The target was a DUF982 domain-containing protein from an unclassified Mesorhizobium.

Target sequence: MKSFTLDGKRHKIHPKIPLQQIRWLIGRQHVGTPDAEIEELIIARAKDWPRAAIDSAKKFALLCHRKNQNLVKEMRL

Starting nanobody, numbered sequentially along its chain: QLQLVESGGGLVQAGGSMRLSCAASRNIIDLIMGWHRQAPGKQRELVAKIDGDIPFYADSVKGRFTISRDNTKNTVYLQMNSLKVEDTAVYYCAALDLRRVRLYWGQGTQVTVSS

Predicted complex (target, then binder):
């Protein structure tokens, strides 16, 4: 199972989820989008996925969302 | 992977003008582009950014600096007018790619304003 480090924490992620497609989906969202809406975007795209993959994809999407929120702070005036 | 290369820095007298360029190794149309600076002994600060066609500026440079982009050349510019000694710093180009969840930095270019 692949893992990655985000914001100093190590995370395991289901090996079959499409990481780059999730990054692109989350990158289109406003950084203020509520977590529940982020999760709903994943559920809508993953109707036929195993539950473990859905849960992993939601966590990965939220982590991308958090990282983008932090990155936007570097570009705040 | 995105490479940013700044150019145009150097020595200029107070009251003078200088234009910085930042060449990107690929398409920048979907990126938020910005210029930061770091003066000796100070923290790096955002000077200007451009989101799509909309520029934003730090209060300290409003009316003197203009950020612009040429998407056909993958290049971002910072026109600096009415330069002051306090504008002396290393200027860094930055590119925020929210779709790749990445922030890219150039190597920096030195701007020195002498009185």
């Amino acid at each position: 199972m692949k893992s990655f480090t985000l914001d100093g924490k190590r995370h395991k992620i289901h090996p079959k989820i499409p990481l780059q497609q999730i990054r692109w989906l989350i990158g289109r969202q406003h950084v203020g989008t509520p977590d529940a809406e982020i999760e709903e975007l994943i559920i809508a795209r993953a109707k036929d996925w195993p539950r473990a993959a859905i849960d992993s994809a939601k966590k990965f999407a939220l982590l991308c969302h958090r990282k983008n929120q932090n990155l936007v702070k570097e570009m705040r005036l | 992977q995105l490479q940013l290369v700044e150019s145009g820095g150097g020595l200029v007298q107070a009251g003078g003008s200088m234009r910085l360029s930042c060449a990107a190794s690929r398409n920048i149309i979907d990126l938020i582009m910005g210029w930061h600076r770091q003066a000796p002994g100070k923290q790096r600060e955002l000077v200007a950014k451009i989101d799509g066609d909309i520029p934003f500026y730090a209060d300290s440079v409003k009316g003197r600096f203009t950020i612009s982009r040429d998407n056909t050349k993958n290049t971002v510019y910072l026109q600096m007018n009415s330069l002051k000694v306090e504008d002396t710093a290393v200027y860094y180009c930055a590119a925020l790619d929210l779709r790749r969840v990445r922030l890219y930095w150039g190597q920096g270019t030195q701007v020195t304003v002498s009185s």

Every structure and binding outcome described here was computed, and none was measured.

## Design 1: L to Q at position 98

The first swap, L to Q at position 98 in the binder's CDR3, replaced a leucine that lay against target N68 and hydrogen-bonded to it through its own backbone. When this swap was modeled, the complex was strongly destabilized, and the starting nanobody remained the working design. The variant could not be placed reliably on the target. Since glutamine offers the same backbone, the loss probably lay in the fit of the side chain.

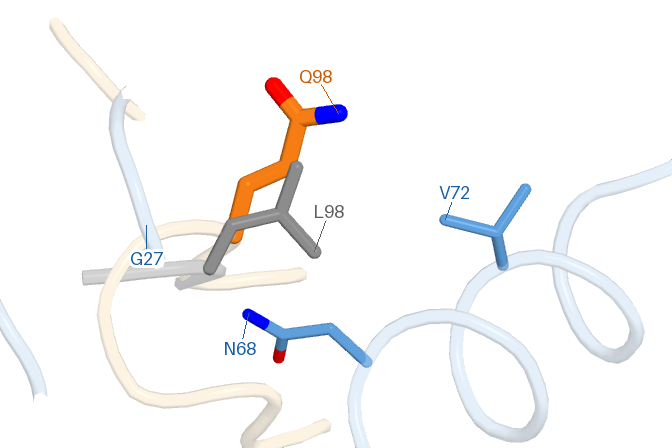
L (gray) to Q (orange) at position 98, overlaid on the earlier pose, with target G27, N68 and V72 in blue. These views use one predicted model apiece and draw its polar contacts as dashes; the discussion ignores those that don't recur across predictions.

## Design 2: V to Y at position 101

V101 of CDR3 sat among target R23, C64, K67 and N68. In comparison to the working design, the binder carrying V to Y at position 101 showed a large loss of predicted affinity. No dependable pose emerged, plausibly because a tyrosine ring was too large for the space around valine.

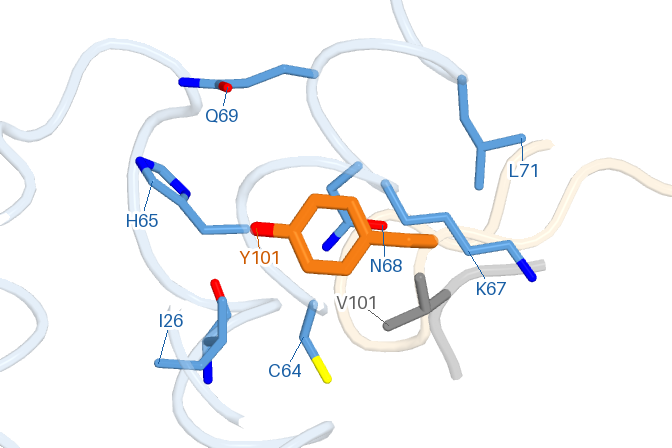
V to Y at position 101, overlaid on the earlier pose near target C64, K67, N68 and L71.

## Design 3: R to Q at position 102

The swap of R to Q at position 102 neutralized a CDR3 residue that only grazed target L71. Predicted binding strength seemed higher than for the working design, and the swap was carried forward. Glutamine made the same marginal contact with L71, so the contacts did not explain the gain.

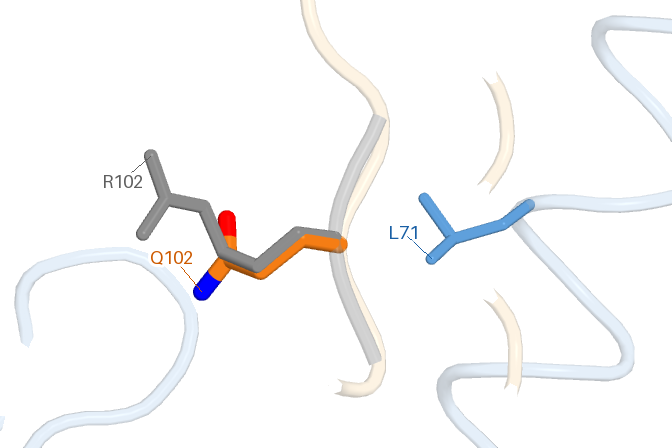
R to Q at position 102, beside target L71.

## Design 4: L to S at position 96

L96 of CDR3 rested on a hydrophobic patch formed by target L71, V72 and M75. When L to S at position 96 was modeled in the new working design, the complex was greatly destabilized. The binding arrangement became uncertain, and a small, polar serine presumably could not cover this nonpolar helical surface.

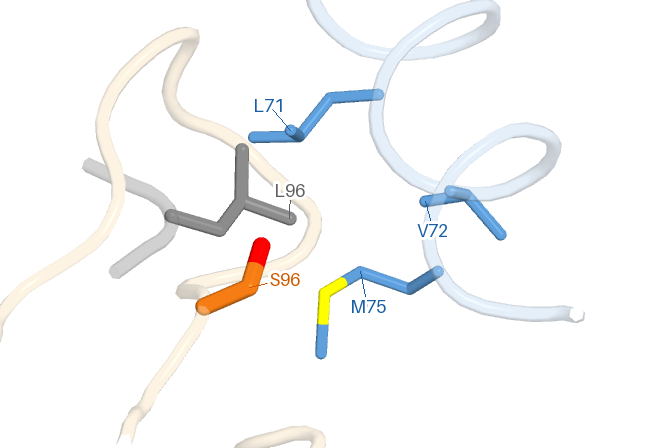
L to S at position 96, with target L71, V72 and M75.

## Design 5: L to F at position 96

The swap of L to F at position 96 offered an aromatic ring to the same target residues, L71, V72 and M75. Relative to the working design, this binder showed a steep drop in predicted affinity and had no well-defined pose. Hydrophobicity alone was apparently insufficient, as the larger, flat ring may not have fitted where branched leucine did.

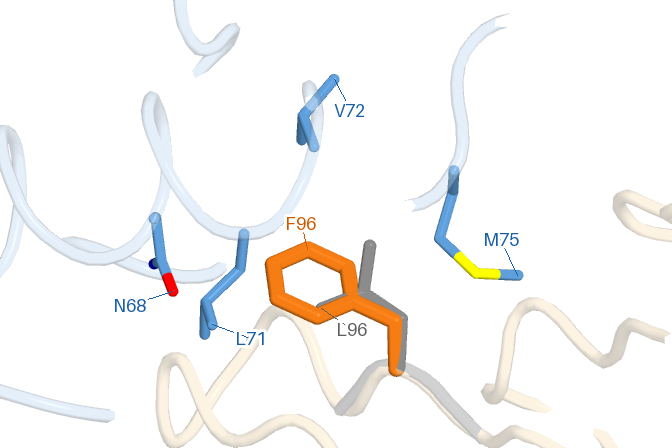
L to F at position 96, overlaid on the earlier pose with target N68, L71, V72 and M75.

## Design 6: F to W at position 56

In CDR2, F to W at position 56 enlarged a ring that lightly brushed target L77. Computed binding strength seemed far lower than for the working design. The model gave no trustworthy contacts. With so little direct contact to lose, one possibility was that the bulky indole crowded its surroundings.

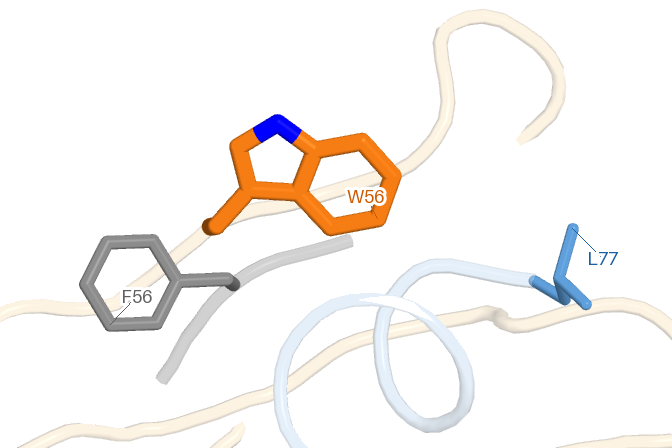
F to W at position 56, beside target L77.

## Design 7: L to Y at position 103

L103 of CDR3 lay along target L71, E74 and M75. Modeling L to Y at position 103 left the complex much less stable, with no convincing placement of the binder. The longer, hydroxyl-tipped ring probably matched this stretch of helix less well than leucine.

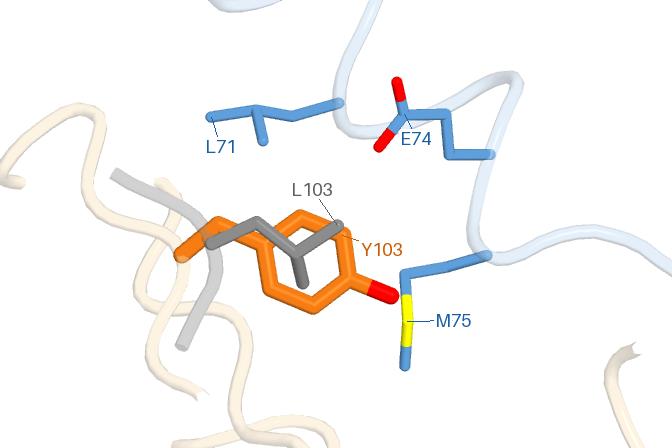
L to Y at position 103, with target L71, E74 and M75.

## Design 8: A to L at position 94

The swap of A to L at position 94 added bulk at the base of CDR3, where alanine just reached target M75. Compared with the working design, this binder showed a large loss of expected affinity. Leucine still scarcely met M75. Elsewhere, binder F56 settled against target L77, while binder L103 lost its packing on M75, suggesting that the added volume disturbed neighboring contacts.

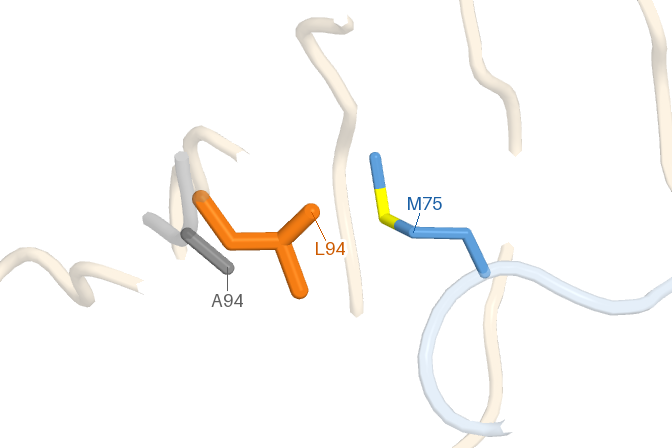
A to L at position 94, beside target M75.

## Design 9: L to V at position 103

The swap of L to V at position 103 shortened the side chain that spanned target L71, E74 and M75. Predicted binding appeared much weaker than for the working design, and the pose was unresolved. Valine probably lacked the necessary reach. Taken with the tyrosine result, this pointed to a preference for leucine's size and shape.

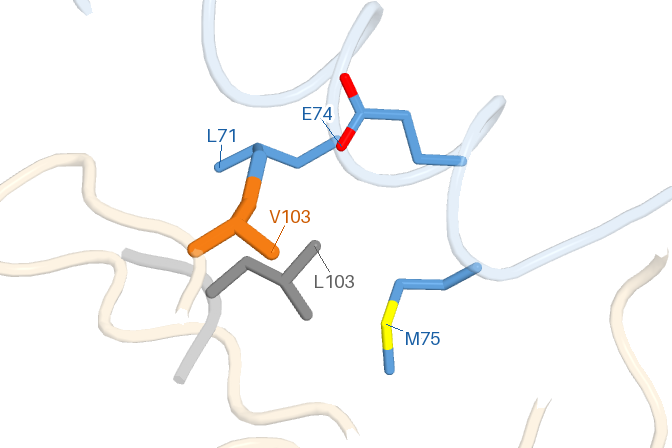
L to V at position 103, with target L71, E74 and M75.

## Design 10: V to I at position 101

The swap of V to I at position 101 added one carbon amid target R23, C64, K67 and N68. When it was modeled, the complex was sharply destabilized. Isoleucine retained R23, C64 and K67 but exchanged N68 for L71, and binder L103 lost its packing against target M75. As at position 94, extra bulk seemed to unsettle another part of the interface.

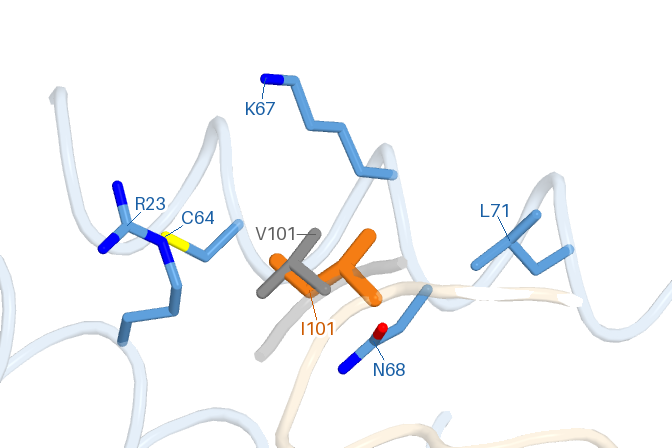
V to I at position 101, among target R23, C64, K67, N68 and L71.

## Design 11: Q to L at position 102

The swap of Q to L at position 102 made a residue at the fringe of target L71 nonpolar. Against the working design, this binder showed a large fall in computed affinity. No reliable pose was obtained, and the faint original contact gave no reason for so strong an effect.

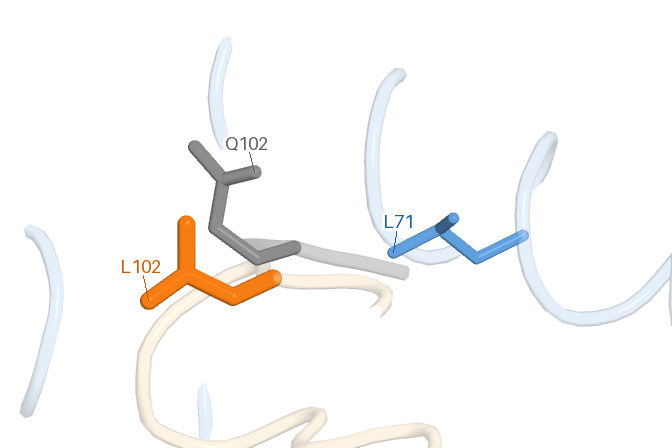
Q to L at position 102, beside target L71.

## Design 12: A to F at position 94

With A to F at position 94, a ring replaced the methyl group that skimmed target M75. Modeled binding strength seemed far below that of the working design. The pose shifted, bringing F94 against target L77. New hydrogen bonds joined binder Q43 to target R76, and binder H36 and K49 to the backbones of R76 and L77, respectively. However, H36 lost its bond to the target E74 backbone, and binder L46 lost its packing on M75 and R76. The ring probably forced a rearrangement that cost more than the new bonds returned.

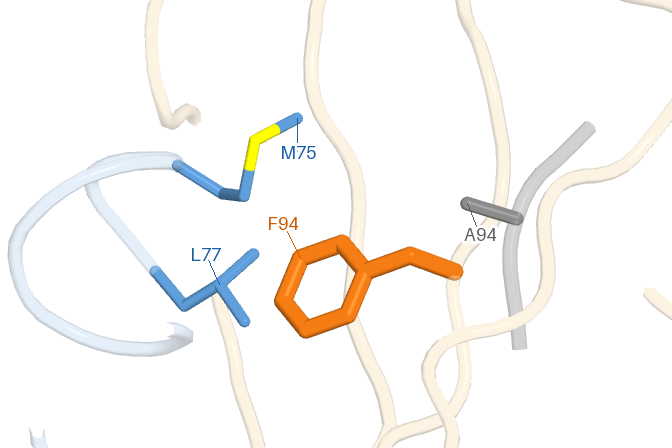
A to F at position 94, with target M75 and L77.

## Design 13: L to A at position 96

The swap of L to A at position 96 trimmed the side chain covering target L71, V72 and M75. In the model, the complex was severely destabilized and its geometry was uncertain. Because alanine adds no polar group, lost packing was the likely cause. Leucine had now outperformed both smaller and larger replacements.

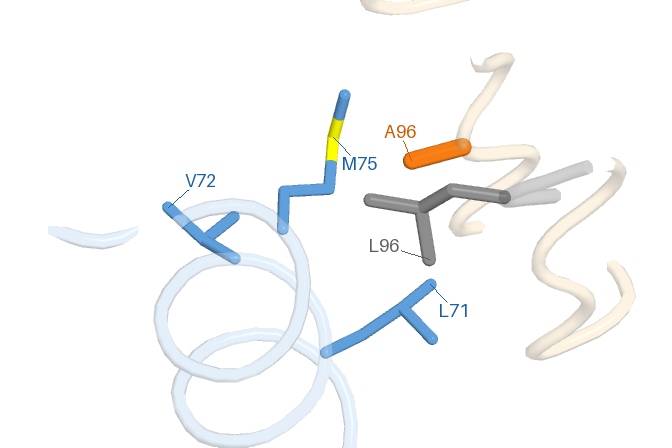
L to A at position 96, with target L71, V72 and M75.

## Design 14: F to Y at position 56

The swap of F to Y at position 56 added a hydroxyl to the ring bordering target L77. In comparison to the working design, this binder showed essentially no change in predicted affinity, and F56 was retained. Tyrosine touched L77 just as lightly. The position apparently had room for a single ring, though not for tryptophan's fused pair.

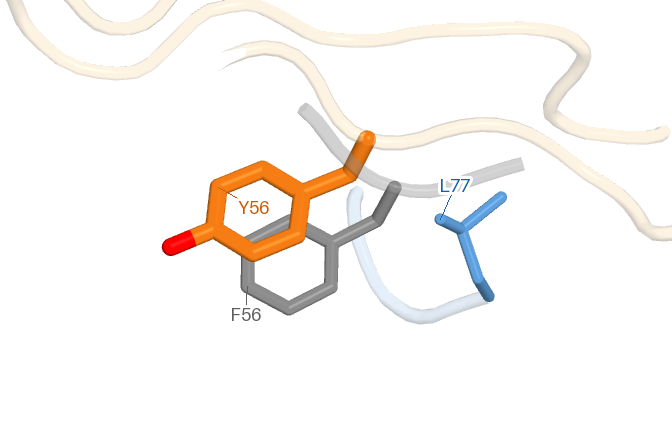
F to Y at position 56, beside target L77.

## Design 15: V to E at position 101

The swap of V to E at position 101 introduced a negative charge where valine met target R23, C64, K67 and N68. Expected binding strength was far lower than for the working design, and no credible pose was found. Although R23 and K67 are basic, a longer side chain with a carboxylate that is costly to bury probably did not suit this snug site.

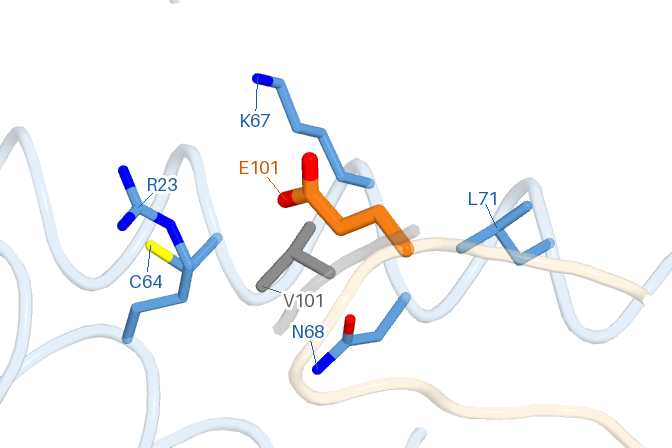
V to E at position 101, among target R23, C64, K67, N68 and L71.

## Design 16: L to Y at position 98

In the working design, binder L98 pressed against target G27 and N68, with its backbone hydrogen-bonded to N68. When L to Y at position 98 was modeled, the complex was heavily destabilized. New contacts could not be assigned, but the ring may have been too bulky for so close an approach to the target helices.

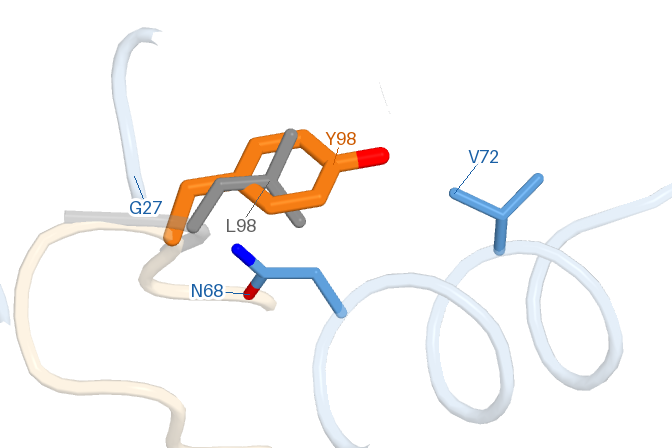
L to Y at position 98, with target G27, N68 and V72.

## Design 17: Q to F at position 102

The swap of Q to F at position 102 placed a ring where glutamine brushed target L71. This binder showed about the same computed affinity as the working design, which kept Q102. Phenylalanine likewise hardly engaged L71, leaving unexplained why it was tolerated when leucine was not.

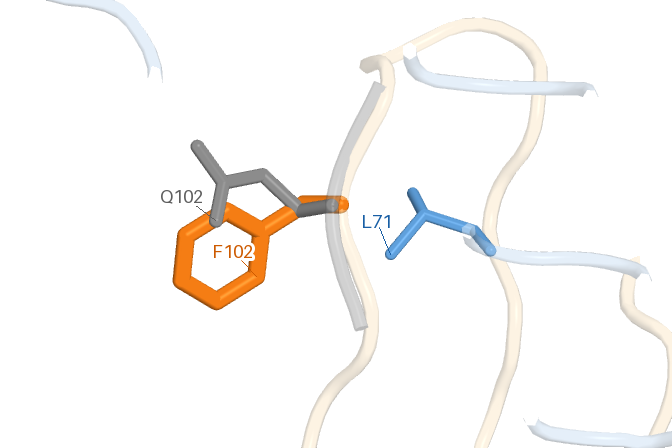
Q to F at position 102, beside target L71.

## Design 18: R to G at position 99

The swap of R to G at position 99 removed a CDR3 side chain that leaned on target G27 and sat near the like charge of target R28. Predicted binding strength seemed higher than for the working design, and the swap was kept. The G99 backbone formed a hydrogen bond to target Q20. Relief of charge repulsion and greater loop flexibility may both have contributed.

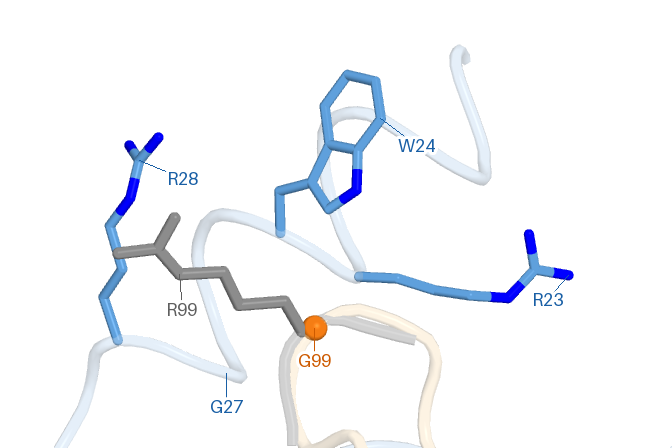
R to G at position 99, with target R23, W24, G27 and R28.

## The resulting binder

The best design combined R to Q at position 102 with R to G at position 99. It was predicted to bind far better than the starting nanobody, and its interface was modeled with confidence.

Final sequence: QLQLVESGGGLVQAGGSMRLSCAASRNIIDLIMGWHRQAPGKQRELVAKIDGDIPFYADSVKGRFTISRDNTKNTVYLQMNSLKVEDTAVYYCAALDLGRVQLYWGQGTQVTVSS

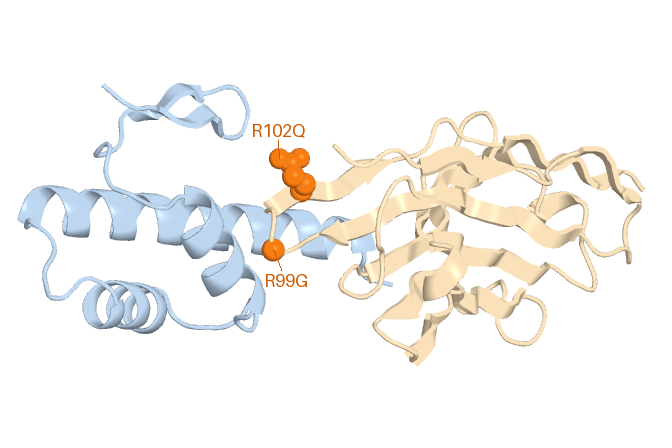
The final complex, with the target in pale blue, the binder in pale orange and the changed positions 99 and 102 as orange spheres.

The predictions favored closely fitted aliphatic side chains in CDR3: L96 and L103 on the target helix around L71 and M75, L98 against G27 and N68, and V101 among R23, C64, K67 and N68. Every replacement tried at these positions was strongly disfavored, even conservative ones. Binder H36 and K49 hydrogen-bonded to the target backbone at E74 and M75, respectively, and binder L46 covered M75 to L77, although these three were never varied.

Around this core, the predictions favored a small alanine at binder position 94, phenylalanine or tyrosine at 56, glutamine or phenylalanine at 102, and glycine at 99. They argued against extra bulk at 94, tryptophan at 56, leucine or arginine at 102, and an arginine at 99 facing target R28.